Editing a minibinder against a DUF3757 domain-containing protein

The target is a DUF3757 domain-containing protein from Sphaerotilaceae.

Target sequence: MTPFLRAALPASMILACASAFAAPEPFSCPTELGATEQRAATAPSGWEAAVEGAGPTRHALTGFQINLGPVSKSDGAIYDDLKEKKDPKGGVTETATWKVGALEDAYAVCSYHRTAVVLVRPLKGYAECRLVNQRTKDTAFRLKEAGCR

Starting binder sequence: MSLEELFEKALKKNGMKNERDKIYLRKYMKFFLKELKDKNGKSITKKTVEEAFEEFKDRVARFGGKGQQAILELLKTIVLELLEANQ

A model of the two together, with the target as the first chain:
């Protein structure tokens, strides 16, 4: 008797595998990123490259984009819809959405203040991403919400 | 002939071959023309197109339109060409 030939997948295991393909959990960009490290590049002749001691211990979320392909190929997707809402005090809220369900090789990219480190998440299995930018009449736009579902 | 049909002719005239770039250019055209019309109504001139385009470009940048600059400049060129053809 050879047990490896008898390891047929029962119908209940096939059904359990199908359940494992349920919609992925919604996510938002983390609002901050912990300390990041910078490495010294090769310096020009006659110079030494060095990294000073402690940098920032936290980096605030500042940007969000949908990238078509890996982040090394900076190729951002344009939104599918954008809504603008003005409030009585002169503030503006811009809400953009992307339909990402048909994108085969797309990534959410969260960007952070004073670091080149980004957080990257594949979007296979997600349907929609949303970015909200907001300003007052006296300020520049700032990111308020970024996530996918 | 509709504006969309004229745009498609201009697209072929300008020799764009990359299919994804064509899709994005059409999407940009749709959004930009709506924005232009909403803000300017009957007062669509070279000046108002150029002003609206700079505002549109800033908006696209806020929503991650990196790597799309050449397509955006082509959009501006096509819209200005269509404007001149209708004068």
């Amino acid at each position: 008797m050879t047990p490896f030939l008898r390891a047929a997948l029962p119908a209940s295991m096939i059904l359990a595998c199908a359940s494992a393909f349920a919609a992925p959990e919604p996510f938002s960009c983390p609002t901050e990123l912990g300390a990041t490290e910078q490495r010294a590049a090769t310096a020009p002749s006659g110079w030494e490259a060095a990294v000073e001691g402690a940098g920032p211990t936290r980096h605030a979320l500042t940007g969000f984009q949908i990238n078509l392909g890996p982040v090394s190929k900076s190729d951002g997707a344009i939104y599918d819809d954008l809504k603008e809402k003005k409030d009585p005090k002169g503030g503006v809220t811009e809400t953009a959405t992307w339909k990402v369900g048909a994108l085969e090789d797309a990534y959410a990219v969260c960007s952070y203040h004073r670091t080149a480190v980004v957080l990257v998440r594949p979007l296979k299995g997600y349907a929609e991403c949303r970015l909200v930018n907001q300003r007052t009449k006296d300020t520049a736009f700032r990111l308020k919400e970024a996530g996918c579902r | 002939m509709s504006l969309e049909e004229l745009f498609e002719k201009a697209l072929k005239k300008n020799g764009m071959k990359n299919e994804r770039d064509k899709i994005y250019l059409r999407k940009y055209m749709k959004f930009f023309l709506k924005e232009l019309k909403d803000k300017n109504g009957k007062s669509i001139t070279k000046k108002t197109v150029e002003e609206a385009f700079e505002e549109f470009k800033d908006r696209v940048a806020r929503f991650g339109g990196k790597g799309q600059q050449a397509i955006l400049e082509l959009l501006k060129t096509i819209v200005l060409e269509l404007l001149e053809a209708n004068q």

Every structure and binding effect here, however plausible, is computed rather than measured.

1. What does glutamate in place of the binder's Tyr24, in helix 2, do to binding? It strengthens predicted binding. Tyrosine lies against the target's Leu68, Ala77 and Ile78; glutamate keeps the first two contacts and hydrogen-bonds to the Ile78 backbone, probably a useful anchor on this loop. The binder's Arg20 also trades its salt bridge with Asp75 for a hold on Leu68. This variant becomes the template, the best design so far and the basis for further edits.

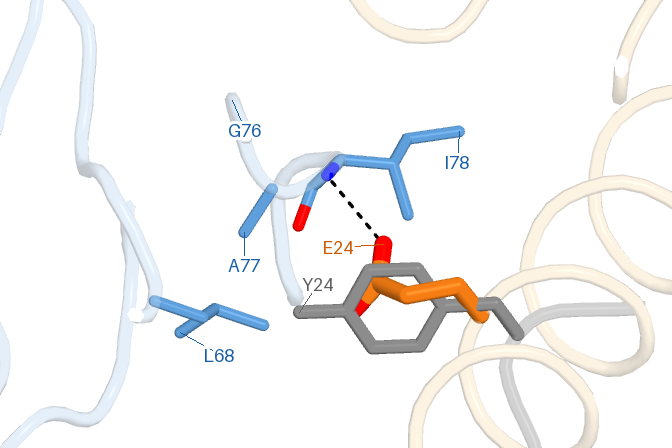
Glutamate in place of Tyr24 near Leu68, Ala77 and Ile78, with the old side chain gray, the new one orange and target residues blue. The close-ups each come from a single predicted structure, whose polar contacts are dashed; some don't hold up in repeat predictions, and the text doesn't count them.

2. Is histidine in place of Phe31, also in helix 2, a gain, a loss or neutral? A predicted gain. Phenylalanine rests on the target's Tyr79 and Asp80. Histidine nestles against Ile78 and Tyr79 and hydrogen-bonds to the backbone of Tyr79 and Asp80. Its ring nitrogens offer bonds that phenylalanine cannot make, which likely explains the improvement. His31 joins the template.

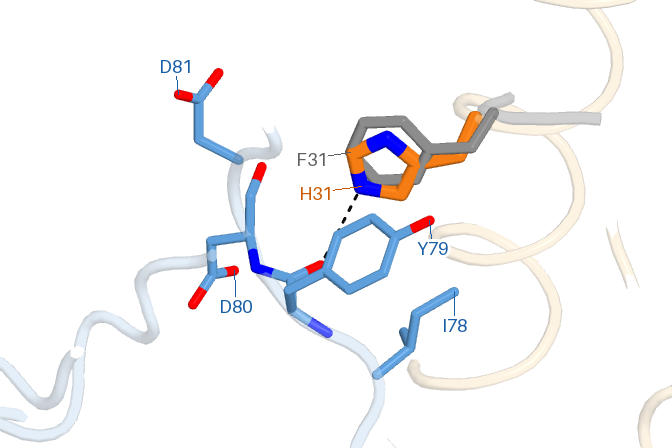
Histidine in place of Phe31, with the target's Ile78, Tyr79 and Asp80.

3. Is aspartate in place of Gly67, in a binder loop, an upgrade? No, it is predicted to be a sideways move. Glycine only grazes the target's Asp75, whereas aspartate hydrogen-bonds to Ser74. However, the binder's Asp21 now sits near Asp75, and repulsion between them may offset the new bond. The template keeps glycine.

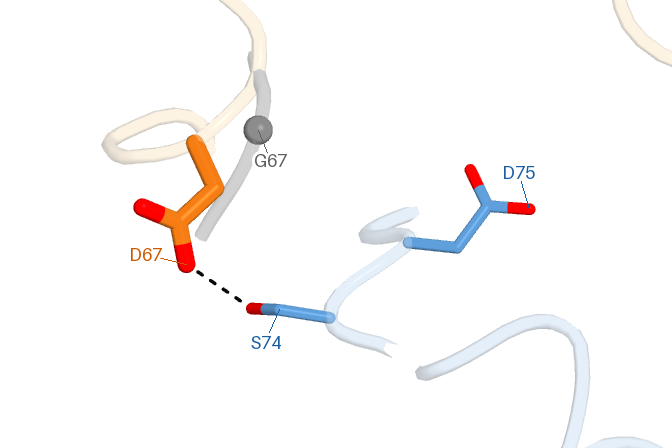
Aspartate in place of Gly67, with the target's Ser74 and Asp75.

4. Is leucine in place of Tyr28, in helix 2, likely to hurt the interaction? No, it probably stays the same. Both side chains lean on the target's Ile78, so the aromatic ring seems dispensable. The binder's Glu24 and Lys27 gain contacts with Ile78 too, without clear benefit, and the template is unchanged.

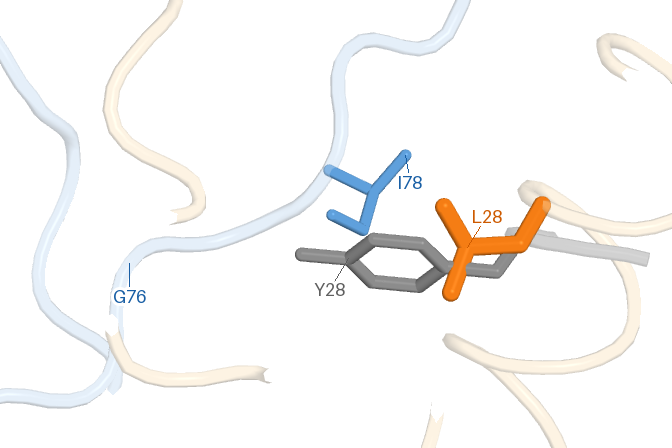
Leucine in place of Tyr28, with the target's Gly76 and Ile78.

5. What does tryptophan in place of Tyr28 do? Nothing notable; predicted binding holds steady. The larger ring meets the same target residue, Ile78, and finds no new partner. Side chains of quite different sizes apparently serve this hydrophobic contact, and the template retains tyrosine.

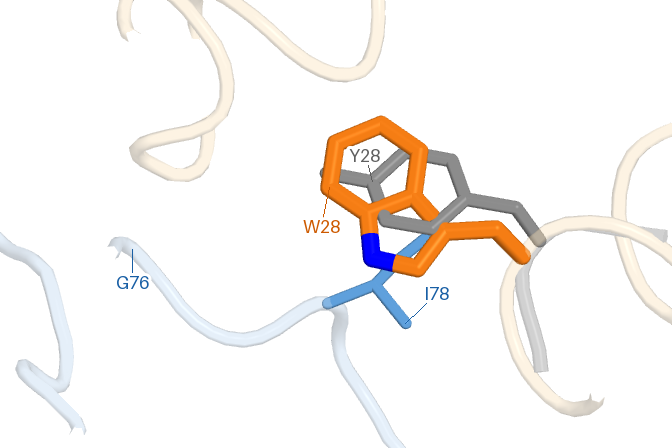
Tryptophan in place of Tyr28, with the target's Gly76 and Ile78.

6. Where does aspartate in place of Glu24 fall: gain, loss or neutral? It is a predicted loss. Aspartate has the same charge but is one carbon shorter. It merely brushes the target's Ile78, giving up the backbone hydrogen bond and the contacts with Leu68 and Ala77. Reach seems to matter, so Glu24 stays.

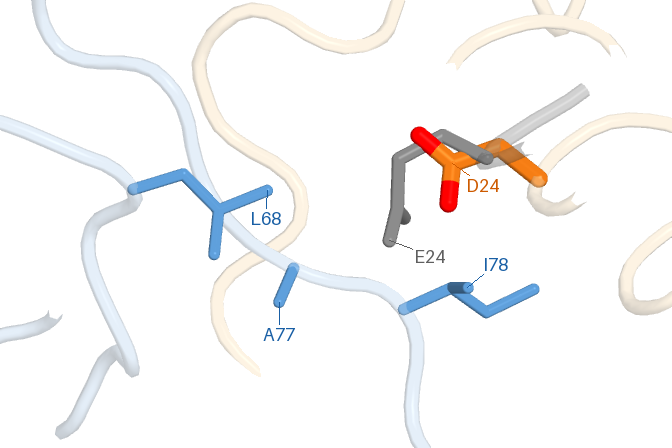
Aspartate in place of Glu24, with the target's Leu68, Ala77 and Ile78.

7. Does methionine in place of Phe63, in the loop after helix 3, improve on the template? No, the predicted change is sideways. Phenylalanine sits among the target's Tyr79, Leu82, Glu94, Ala96, Trp98, Leu131 and Asn133, mostly strand residues. Methionine reaches all but Trp98, suggesting that one nonpolar side chain fills this pocket about as well as the other. The edit is not kept.

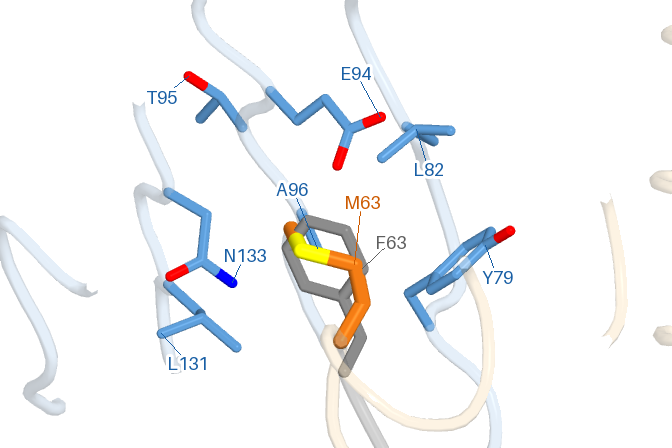
Methionine in place of Phe63, with the target's Tyr79, Leu82, Glu94, Ala96, Leu131 and Asn133.

8. Would isoleucine in place of Arg62, in helix 3, harm the interaction? Yes, it likely would. Arginine forms a salt bridge with the target's Glu94, makes a backbone hydrogen bond with Asn133 and lies against Phe141. Isoleucine loses all of these and only skims Gln65. The binder's Arg59 and Phe63 also let go of Leu82, so despite new contacts elsewhere, the branched side chain may unsettle this whole region. The template keeps Arg62.

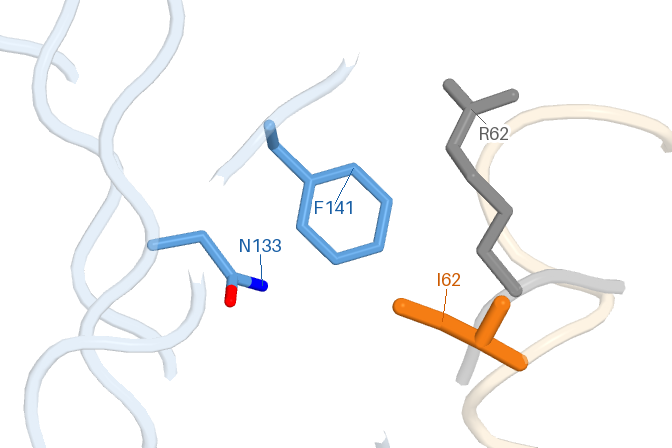
Isoleucine in place of Arg62 near the target's Asn133 and Phe141, with the old binder laid onto the new pose.

9. How does methionine in place of Glu24 affect binding? It weakens predicted binding. Methionine is long enough but a poor hydrogen-bond partner, and it makes only glancing contact with the target's Leu68 and Gly76 to Ile78. The binder's Arg20 regains its salt bridge with Asp75, without making up the difference. Position 24 seems to need both reach and a suitable polar tip, and glutamate remains.

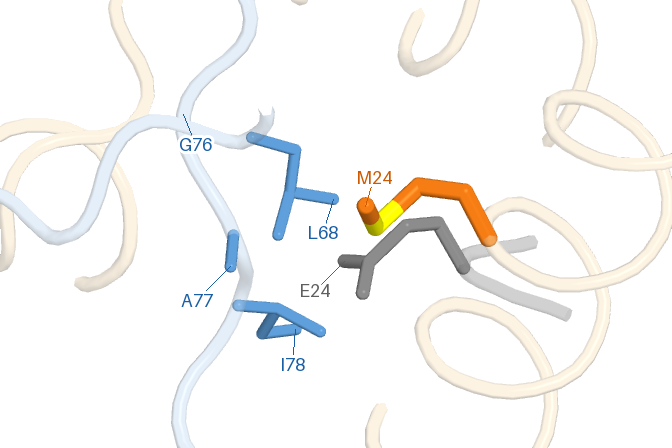
Methionine in place of Glu24, with the target's Leu68, Gly76, Ala77 and Ile78.

10. Should we call histidine in place of Lys27, in helix 2, a gain, a loss or neutral? A large predicted loss. Lysine lies along the target's Ile78 and forms a salt bridge with Asp80. Histidine, shorter and mostly uncharged, keeps the Ile78 contact but loses the bridge, which is the likely cause. Lys27 stays.

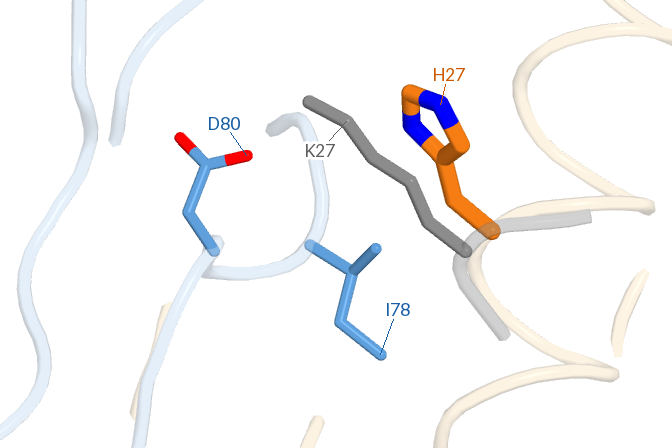
Histidine in place of Lys27, with the target's Ile78 and Asp80.

11. Is methionine in place of Phe63, together with arginine in place of Gly67, an upgrade? No, the pair is predicted to be level with the template. Methionine now covers less of the target's pocket, missing Leu82, Trp98 and Asn133. Arginine hydrogen-bonds to Ser74 and the Val71 backbone, which glycine did not. Since methionine alone was also neutral, these bonds seem to add little. Neither edit is kept.

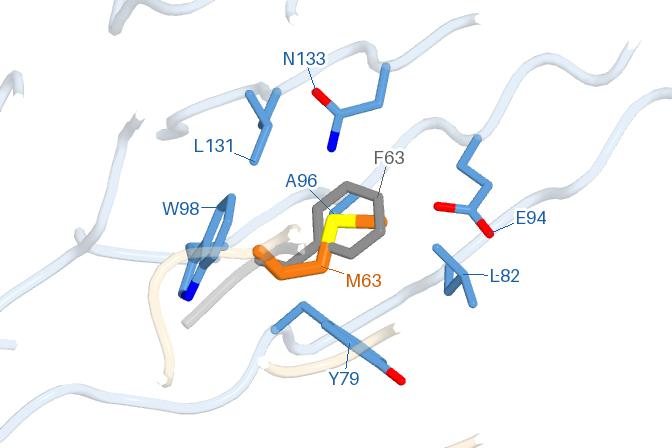
Methionine in place of Phe63 in the paired variant, with the target's Tyr79, Glu94, Ala96 and Leu131.

12. Can we expect glutamate in place of Lys27 to hurt? Yes, predicted binding is far worse. Reversing the charge removes the salt bridge with the target's Asp80 and leaves only a faint touch on Ile78. The binder's Glu24 also loses its bond to the Ile78 backbone. Together with the histidine variant, this suggests a need for a long, positive side chain here, and the template keeps lysine.

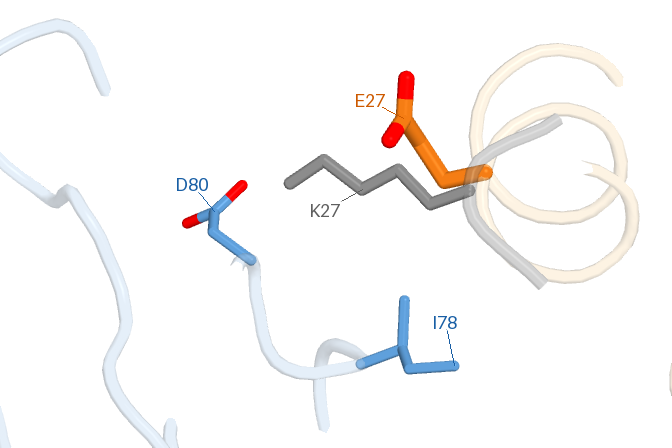
Glutamate in place of Lys27, with the target's Ile78 and Asp80.

13. What does asparagine in place of Phe63 do? It strengthens predicted binding. The smaller side chain gives up the target's Trp98 and Leu131, but still meets Tyr79, Leu82 and Ala96, and it hydrogen-bonds to Glu94 and Asn133. The pocket is partly polar, and an amide probably satisfies groups that phenylalanine and methionine only cover. Asn63 enters the template.

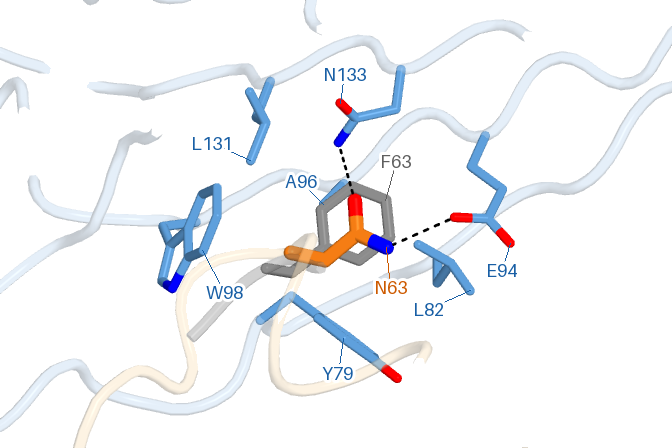
Asparagine in place of Phe63, with the target's Tyr79, Leu82, Glu94, Ala96 and Asn133.

14. Gain, loss or neutral: which describes asparagine in place of Arg62? Neutral, by prediction. The salt bridge with the target's Glu94 and the contact with Phe141 disappear, but the backbone hydrogen bond with Asn133 survives. Isoleucine lost that bond too, so it may matter more than the charge, although Asn63 is now present and could be compensating. Arg62 remains.

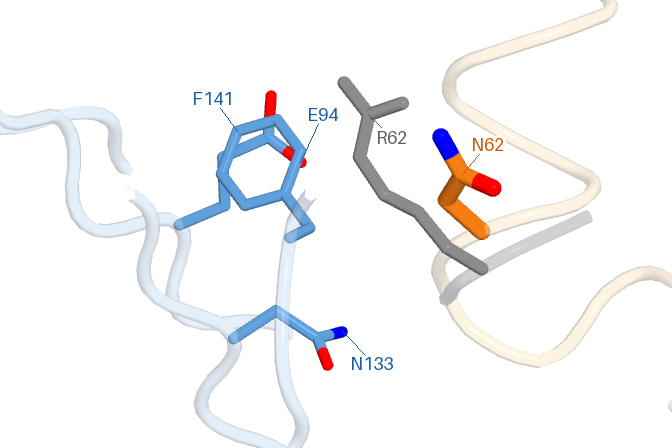
Asparagine in place of Arg62, with the target's Glu94, Asn133 and Phe141.

15. Is asparagine in place of His31 a step up? No, predicted binding is about the same. Asparagine loses touch with the target's Ile78 but, like histidine, rests on Tyr79 and hydrogen-bonds to its backbone. That shared bond, unavailable to phenylalanine, may be what counts here. The template keeps histidine.

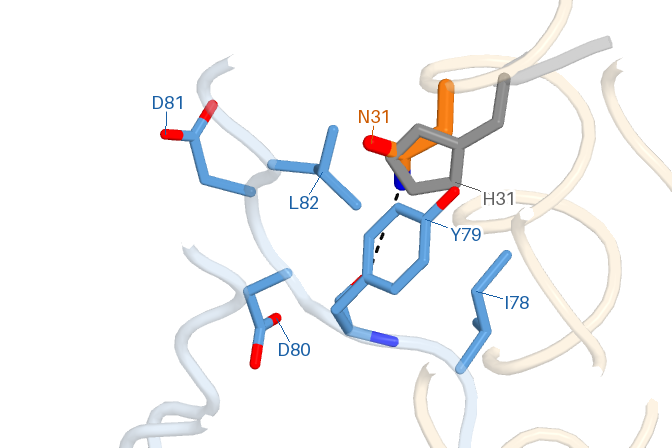
Asparagine in place of His31, with the target's Ile78, Tyr79 and Asp80.

16. Are leucine in place of Tyr28 and glutamine in place of Asn86, made together, likely to hurt? No, they should actually help. Leucine meets the target's Ile78 as tyrosine did, while position 86, in helix 4, has no lasting target contact either way. The binder's Lys27 gains a bond to the Ile78 backbone, Gln68 settles against Ile78 and Val60 against Tyr79, though His31 leaves Ile78. Leucine alone was neutral on an earlier template and glutamine is untested alone, so neither can take the credit. Both join the template.

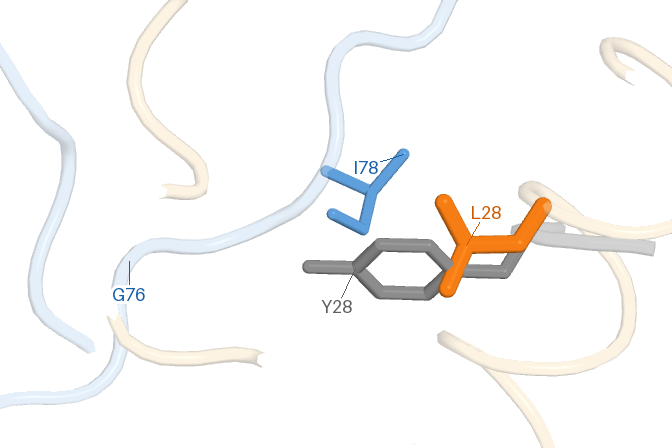
Leucine in place of Tyr28 in the paired variant, with the target's Gly76 and Ile78.

17. What does lysine in place of Asp38, in helix 2, do to binding? Nothing notable, according to the prediction. Neither side chain holds a steady contact with the target, so the reversed charge presumably has little to act on. The template is unchanged.

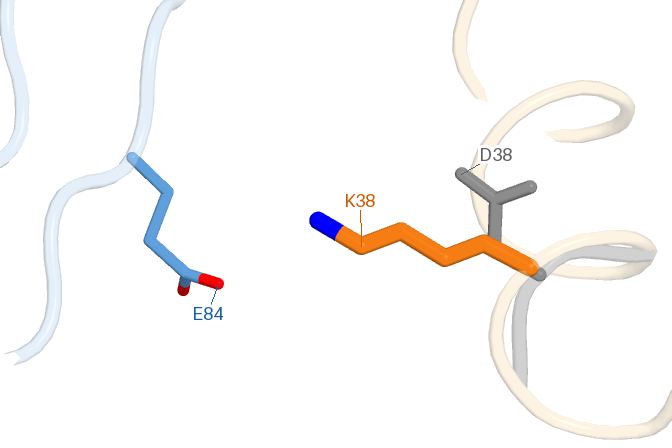
Lysine in place of Asp38, with the target's Glu84.

The best design overall is variant 16, which carries Glu24, Leu28, His31, Asn63 and Gln86. It is predicted to bind far better than the starting design, with a confidently modelled interface.

Final binder sequence: MSLEELFEKALKKNGMKNERDKIELRKLMKHFLKELKDKNGKSITKKTVEEAFEEFKDRVARNGGKGQQAILELLKTIVLELLEAQQ

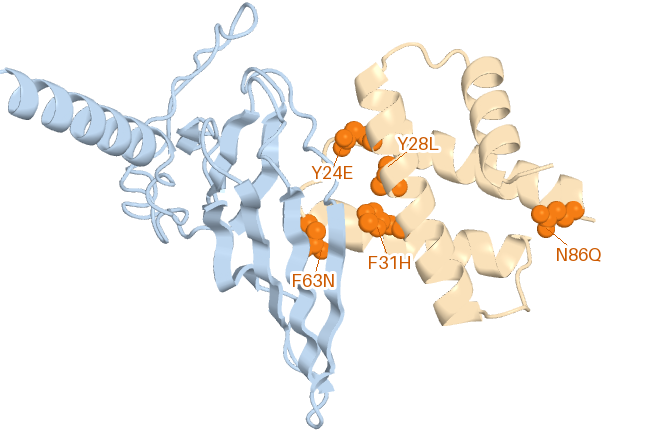
The final complex, with the target pale blue, the binder pale orange and side chains that differ from the start shown as orange spheres.

The predictions favor a binder whose helix 2 grips the target's stretch from Ile78 to Asp80. They prefer lysine at position 27 to pair with Asp80, glutamate at 24 to reach the Ile78 backbone, and histidine or asparagine at 31 to bond with the Tyr79 backbone. Position 28 supplies hydrophobic contact with Ile78 and tolerates several sizes.

On the target's strands, they favor asparagine at binder position 63, bonding to Glu94 and Asn133, over a purely nonpolar filling. Arginine or asparagine at 62 preserves the backbone bond with Asn133, while Arg59, never edited, pairs with Glu94.

Above all, the predictions argue against removing or reversing the positive charge at 27. They also disfavor a shorter or nonpolar side chain at 24 and isoleucine at 62, and show no clear reward for added hydrogen bonds at 67 or a charge swap at 38.